Fitting a minibinder to a Roseivirga four helix bundle

The surface this binder covers is mostly helical, with small and nonpolar side chains in the middle and aromatic and charged ones around them. The target is a four helix bundle protein from Roseivirga, possibly just one domain of it, and the 67-residue minibinder lays two helices across it.

Target: MQNFKELRVWQRTRVLVKQVYLLTTECPNSEKYNLSSQMEYSAVSGMSSIAVGSGRGSDIDFSRFLNMSLGSAHRTESQQIVLCDLGNSSEDTLGQFTSELSEIVRMIVPLIKKLRNN

Starting binder: MSEMVKMYKEQLEEIKEVRKESRERFLKGVEKGELSKEDIEFYEDYMKFLDEVIEIIKILLEKELNQ

Backbone model:
């Protein structure tokens, strides 16, 4: 059961990073390049936190890395909103990204609570 | 530019170290006969995930070096 949840989280994180990469490929302007680079790093940092945490033998340690990944995902979302406001991202693309983030949050938040209560 | 490159290089080294440590723990478990079938399957899936993470970081690092 726990292995299924980790596999789903891993898969969703990869989808989110891919969406970020595709979005940032459409942004050639130099001002938008800096924000795009920060967004790419934030998304990859979230995935890396999950990767590091998944190898931990401690529930408390794993929950800490999962919390870090949530912070990274929300930071990535904030950056995508700015890209949309600057005209480099459609409202439809923002909606798709927000939907993917919501799926990740729906998987991670209960997992954090379970790890901390056990 | 060098800050992003530095950040990706550090992240890449961290994931590589995590992979190495996980492999060492796994091999010790095999030697002691302490691993279930589920433990082995998790390890295999985890190594695959870590390799994918490493590949993505390498791609983004190369992108930063070329800009």
């Amino acid at each position: 059961m726990q292995n299924f949840k980790e596999l789903r989280v891993w898969q969703r994180t990869r989808v989110l990073v891919k969406q970020v990469y595709l979005l940032t490929t459409e942004c050639p302007n130099s001002e938008k390049y800096n924000l795009s680079s920060q967004m790419e790093y934030s998304a990859v940092s979230g995935m890396s936190s999950i990767a590091v945490g998944s190898g931990r033998g401690s529930d408390i340690d794993f929950s800490r890395f999962l919390n870090m990944s949530l912070g990274s995902a929300h930071r990535t979302e904030s950056q995508q909103i700015v890209l949309c406001d600057l005209g480099n991202s459609s409202e439809d693309t923002l909606g798709q990204f927000t939907s993917e983030l919501s799926e990740i949050v729906r998987m991670i938040v209960p997992l954090i609570k379970k790890l901390r209560n056990n | 530019m060098s800050e992003m490159v530095k950040m990706y290089k550090e992240q890449l080294e961290e994931i590589k170290e995590v992979r190495k440590e996980s492999r060492e723990r796994f091999l010790k478990g095999v030697e002691k006969g302490e691993l279930s079938k589920e433990d082995i399957e998790f390890y295999e899936d985890y190594m695959k995930f870590l390799d994918e993470v490493i590949e993505i970081i390498k791609i983004l690092l190369e992108k930063e070096l070329n800009q």

Nothing here is measured in a lab: every structure is computed, and every outcome is a model's judgment of the interface. Each variant applies script-chosen swaps to the working design, the best binder so far, and is compared with it. Swaps are always in the binder, and target residues are marked as such.

1. Q: Is D45K+E52R+K63R+E64D harmful or helpful? A: Very harmful, the prediction says. No reliable complex forms. All four sites are on the second helix, where E52 makes a salt bridge with target R14 and K63 with target E40. Arginine at 52 would face another positive charge, a plausible cause among several.

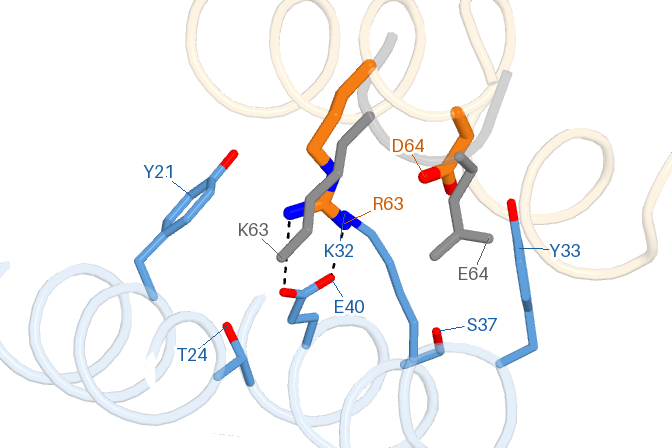
K63R and E64D near target Y33, S37 and E40, with old side chains gray, new ones orange and target residues blue. In every panel, a dashed line is a polar contact in that particular model; only those that persist from model to model count as bonds in the text.

2. Q: Is binding impaired by Q11M+E52D? A: Not at all; it's predicted to be enhanced. On the first helix, Q11 gives up a hydrogen bond to target S45, but the flexible, nonpolar methionine lies across target Y41, V44, S45 and S48. D52 keeps the salt bridge to target R14. The broader packing probably helps, though neither swap is tested alone. This becomes the working design.

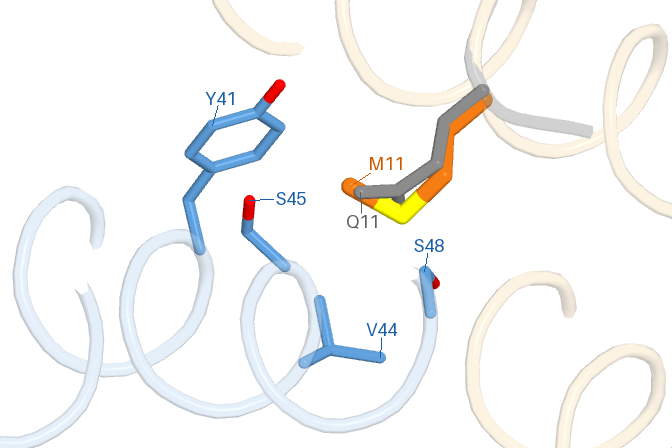
Q11M beside target Y41, V44, S45 and S48.

3. Q: Will the target be bound less tightly after F42M+I56M? A: Yes, far less tightly in the model. F42 rests on target N3, E6 and W10, whereas methionine shifts to target Q2, N3 and L7. M56 keeps isoleucine's partners, target V17 and M47. Losing a ring against the tryptophan may be the greater cost.

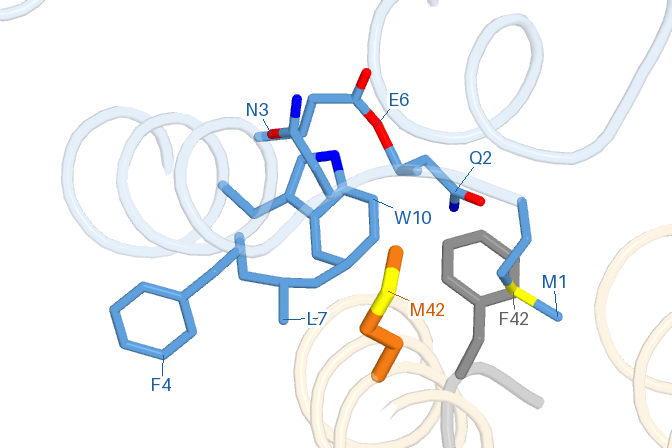
F42M among target Q2, N3, E6, L7 and W10.

4. Q: In which direction does M4F+M11A+D45G+K58S push binding? A: Downward, as computed. F4 adds a contact with target Q38, but A11 is too short to keep any of methionine's packing. G45 leaves target L7, and glycine tends to loosen a helix. Position 58 stays clear of the target. The emptied space at 11 is a reasonable suspect.

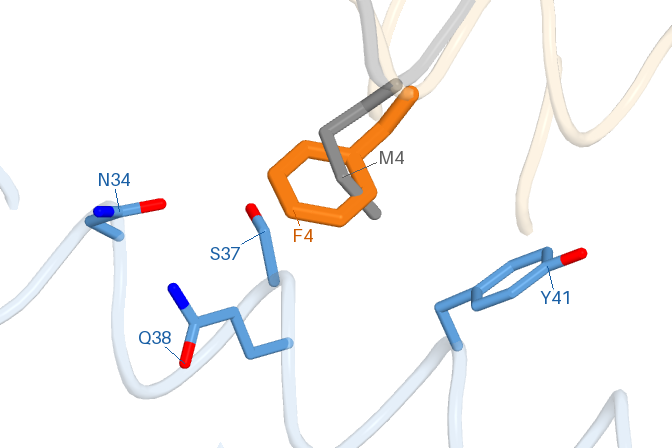
M4F near target S37, Q38 and Y41.

5. Q: Is Y46I+Q67N best labelled beneficial, detrimental or neutral? A: Strongly detrimental, by prediction. The binder finds no dependable placement. Y46, on the second helix, lies against target W10, S54 and G55 and hydrogen bonds to the backbone of target A51 and G55. Isoleucine has neither ring nor hydroxyl, which likely matters more than shortening the loosely touching terminal Q67.

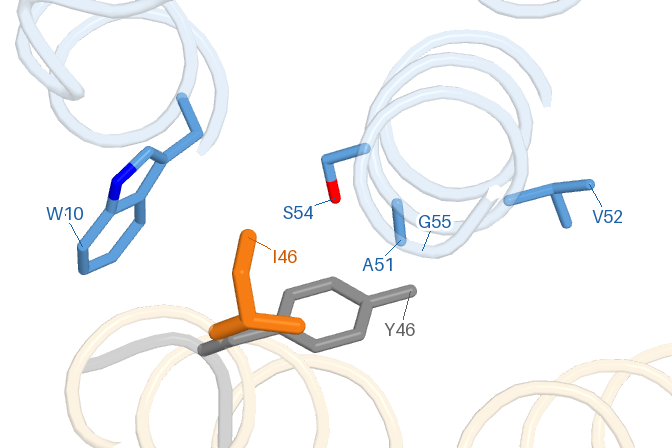
Y46I with target W10, A51, S54 and G55.

6. Q: Is I15V+Y46R+D52S+K63R likely to make the binder stickier? A: No, it's expected to be much less sticky. With no convincing complex, only the old contacts offer clues. Arginine can donate hydrogen bonds but lacks tyrosine's shape, and serine cannot make a salt bridge with target R14. Either could outweigh the milder swaps at 15 and 63.

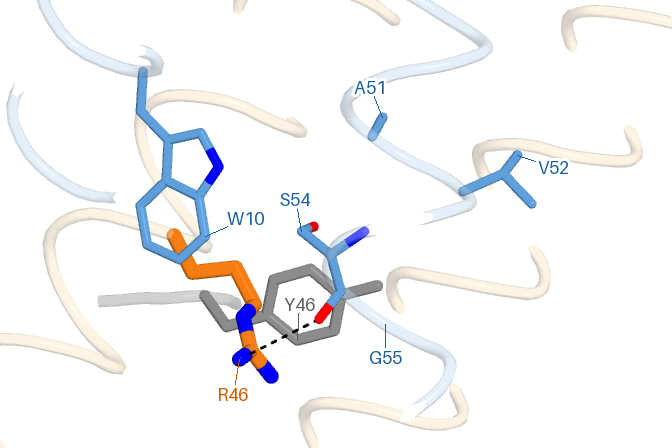
Y46R with target W10, A51, S54 and G55.

7. Q: Does F42V+Y46F+F49L+L60P harm or help? A: It harms badly, according to the model. V42 loses target W10, and F46 lacks the hydroxyl for the backbone hydrogen bonds. L49 keeps target W10 and A51 but lets go of target M47 and I50. Proline, a helix breaker, loses target E40 and V44. The damage is too widespread to assign.

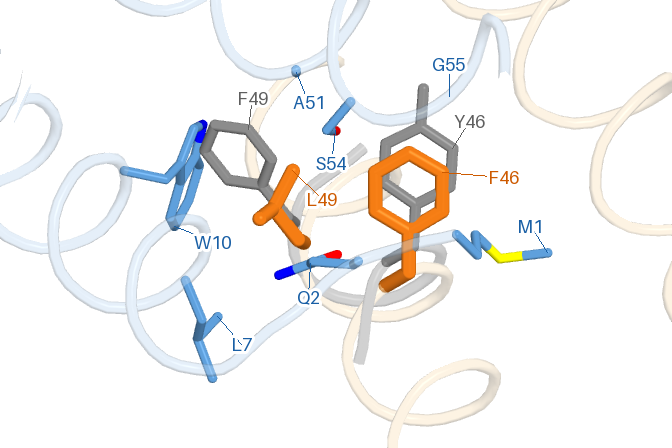
Y46F and F49L near target W10, A51, S54 and G55.

8. Q: Does binding suffer from F49H+K63E? A: Yes, it's predicted to suffer severely. No clear docking emerges. F49 fills a largely nonpolar patch of target W10, M47, I50 and A51, which probably suits polar histidine poorly. E63 would also turn the attraction to target E40 into repulsion.

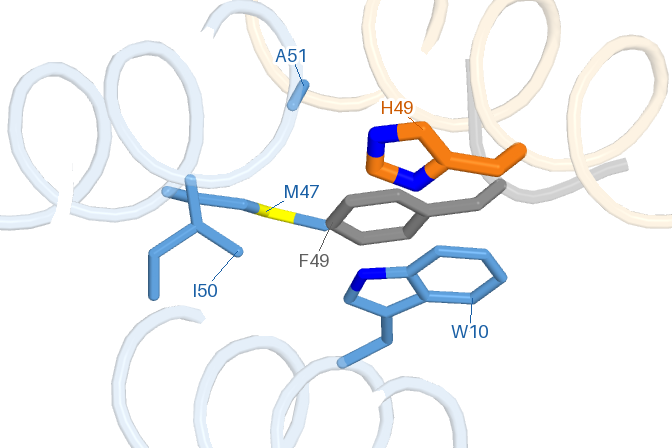
F49H laid onto the working design's pose, with target W10, M47, I50 and A51.

9. Q: Is the target held less tightly after R25K+D52N? A: Yes, the computed hold is far looser. R25, on the first helix, hydrogen bonds to the backbone of target G55, while lysine makes no lasting contact. N52 still touches target R14 but has no charge for a salt bridge. Two conservative-looking swaps each remove a polar link.

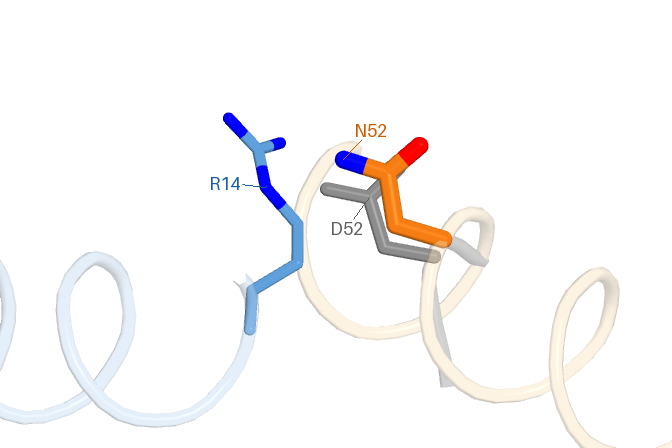
D52N next to target R14.

10. Q: Which way does M7N+I56S move binding? A: Sharply downward, in the prediction. The model cannot seat the binder with confidence. M7 leans on target Y41, and I56 on target V17 and M47. Smaller polar replacements would presumably leave these greasy surfaces poorly covered.

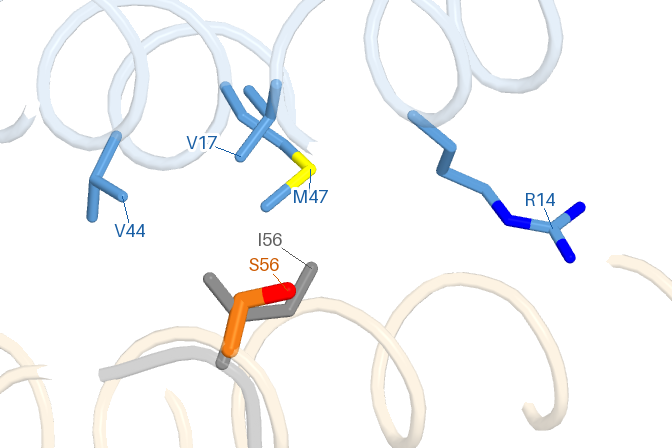
I56S near target V17, V44 and M47.

11. Q: Which label fits R25G+Q67N: beneficial, detrimental or neutral? A: Detrimental, by a wide modelled margin. The placement becomes uncertain. Glycine removes the side chain that reaches the backbone of target G55 and may weaken the first helix. Q67 only grazes target Y33 and S37, so R25G looks more suspect, though Q67N isn't cleared.

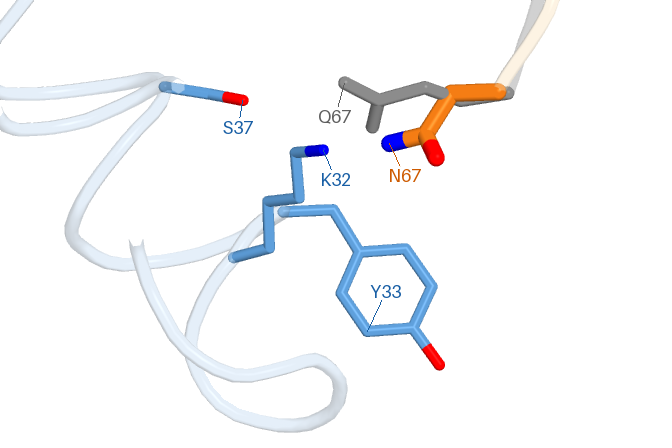
Q67N laid onto the working design's pose, near target K32, Y33 and S37.

12. Q: Should M4L+D45A+K48E+K58E make the binder stickier? A: Yes, it's predicted to be stickier. L4 keeps target Y41 but drops target S37, A45 brushes target L7 and W10, and E48 just reaches target R14. E58 makes no steady contact, while binder I57 settles against target V44. The contacts explain little, though less positive charge near target R14 may help. All four swaps enter the working design.

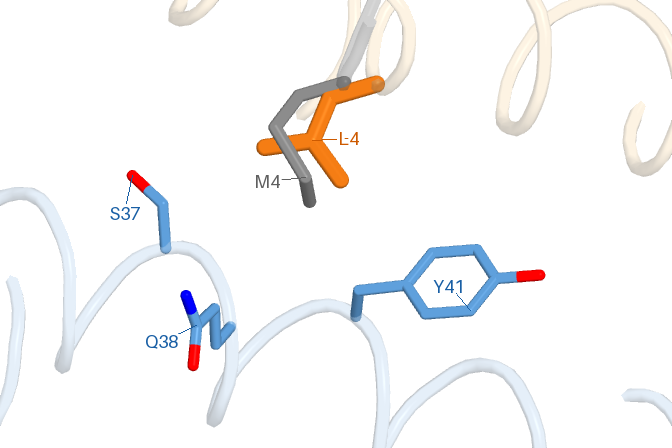
M4L near target S37, Q38 and Y41.

13. Q: Is E48D+F49W harmful or helpful? A: Very harmful, going by the model. Tryptophan gains target T13 but loses target I50 and R14, and the shorter D48 falls out of contact. Binder D52 also stops packing against target R14. The larger ring may fit the patch awkwardly.

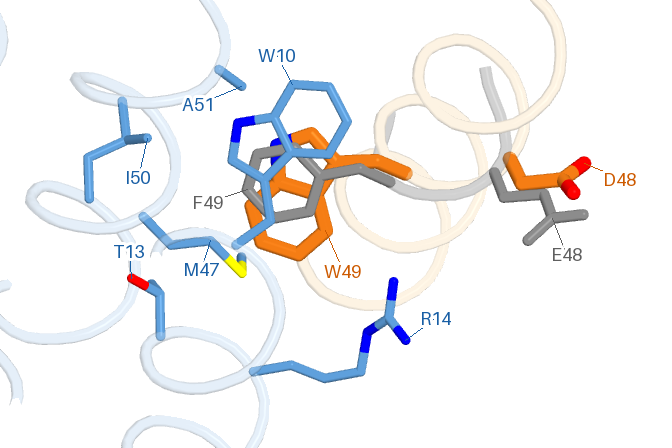
F49W and E48D near target W10, T13, R14, M47, I50 and A51.

14. Q: Is binding impaired by E14K+F42Y+Y46H+E48L? A: Yes, it's predicted to be heavily impaired. No trustworthy complex appears. Histidine is probably too short to reproduce the backbone hydrogen bonds of Y46, and K14 reverses a charge beside target V52. The separate effects, including those of Y42 and L48, can't be read here.

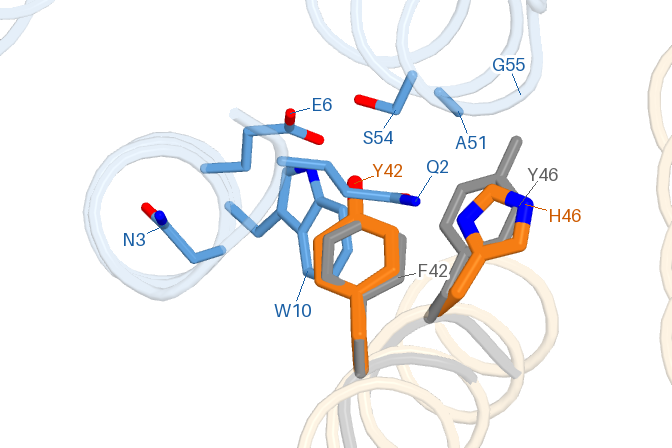
F42Y and Y46H laid onto the working design's pose, near target E6, W10, A51 and G55.

15. Q: Will F49H+K63E loosen the hold of the current working design? A: Yes, greatly, the model suggests. As in variant 8, the binder has no settled position. The pair again threatens both the nonpolar packing around target W10 and the salt bridge to target E40, and the swaps adopted since don't compensate.

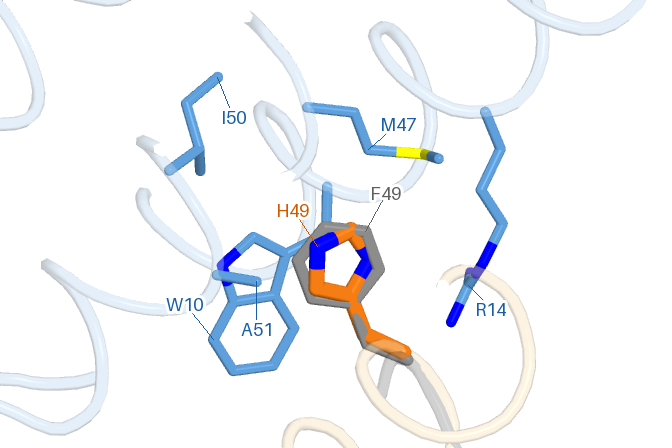
F49H laid onto the working design's pose, with target W10, R14, M47, I50 and A51.

16. Q: In which direction does I15V+F42Y push binding? A: Upward, as modelled. Y42 keeps a ring on target W10 and adds a hydrogen bond to target E6. V15 only skims target S48 and V52, while binder E14 gains a salt bridge with target R56. The new polar links may explain the gain. Both swaps also appeared in variants that fared badly, likely because of their companions. This is now the working design.

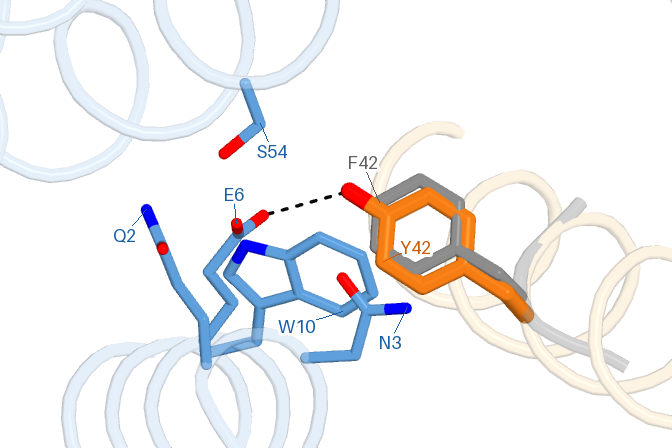
F42Y with target N3, E6 and W10.

17. Q: Would you call E14A+Y42E+F49W+E64Q beneficial, detrimental or neutral? A: Highly detrimental, on the computed evidence. A14 loses the salt bridge to target R56, E42 leaves target E6 and W10, and Q64 drops the hydrogen bond to target S37. W49 shifts toward target L7 and S54, and binder R25 and Y46 lose their backbone hydrogen bonds. The bulkier ring may be displacing its neighbours.

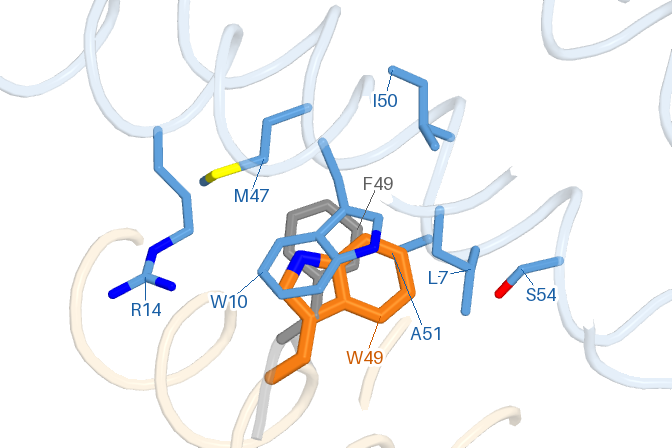
F49W among target L7, W10, M47, I50, A51 and S54.

18. Q: Is L4F+F49W likely to make the binder stickier? A: No, it's expected to be less sticky. F4 adds target S37 and Q38 to its contacts, but W49 loses target I50, and binder I57 slips off target V44. Each swap has appeared only in losing variants, so extra bulk seems unrewarded, though the blame can't be divided.

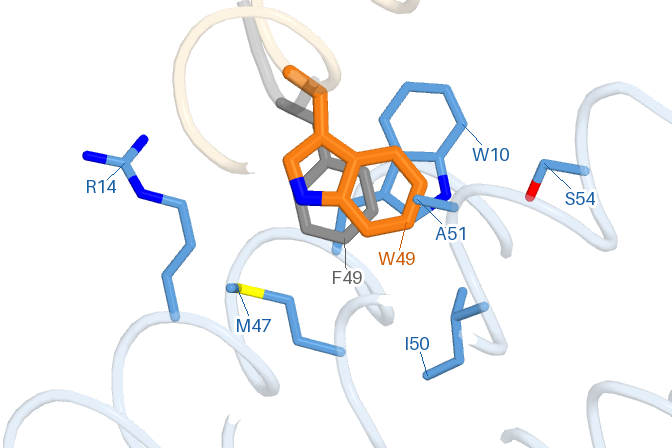
F49W with target W10, M47, I50 and A51.

19. Q: Does E14Q+V15A+F49A+L60A harm or help? A: It does major harm, as predicted by the model. No credible complex remains. Alanines strip away the ring at 49 and the leucine covering target Y21, E40 and V44, while Q14 lacks the charge to pair with target R56. Lost packing is the likeliest cause.

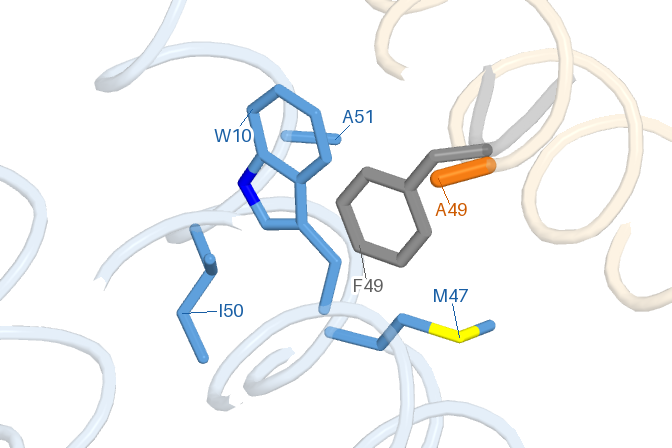
F49A laid onto the working design's pose, with target W10, M47, I50 and A51.

The best design is variant 16, carrying M4L+Q11M+I15V+F42Y+D45A+K48E+E52D+K58E. Its predicted interface is confident and ranks far above the starting one.

Final binder: MSELVKMYKEMLEEVKEVRKESRERFLKGVEKGELSKEDIEYYEAYMEFLDDVIEIIEILLEKELNQ

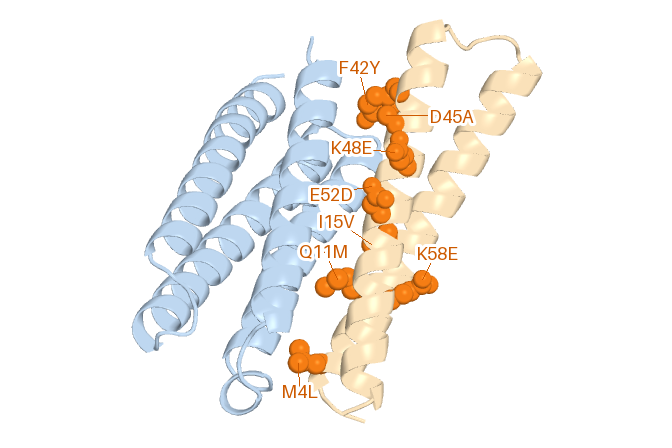
The final complex, with the target pale blue, the binder pale orange and side chains that differ from the start as orange spheres.

So what does this target want? Allowing that swaps always came in groups, the predictions favor three aromatic rings around target W10: tyrosine at binder position 42 to reach target E6, tyrosine at 46 to hydrogen bond to the target backbone, and phenylalanine at 49 to fill the nonpolar patch. They also favor nonpolar side chains along both helices, with L4, M7 and M11 on target Y41, I56 on target V17 and M47, and L60 on target Y21 and V44.

Around that packing, the favored polar partners are an acid at 52 for target R14, glutamate at 14 for target R56, lysine at 63 for target E40, and arginine at 25 for the backbone of target G55. The predictions argue against neutralizing or reversing those charges, removing the ring at 42, replacing Y46, making 49 larger, smaller or more polar, and putting glycine or proline into the contacting helices.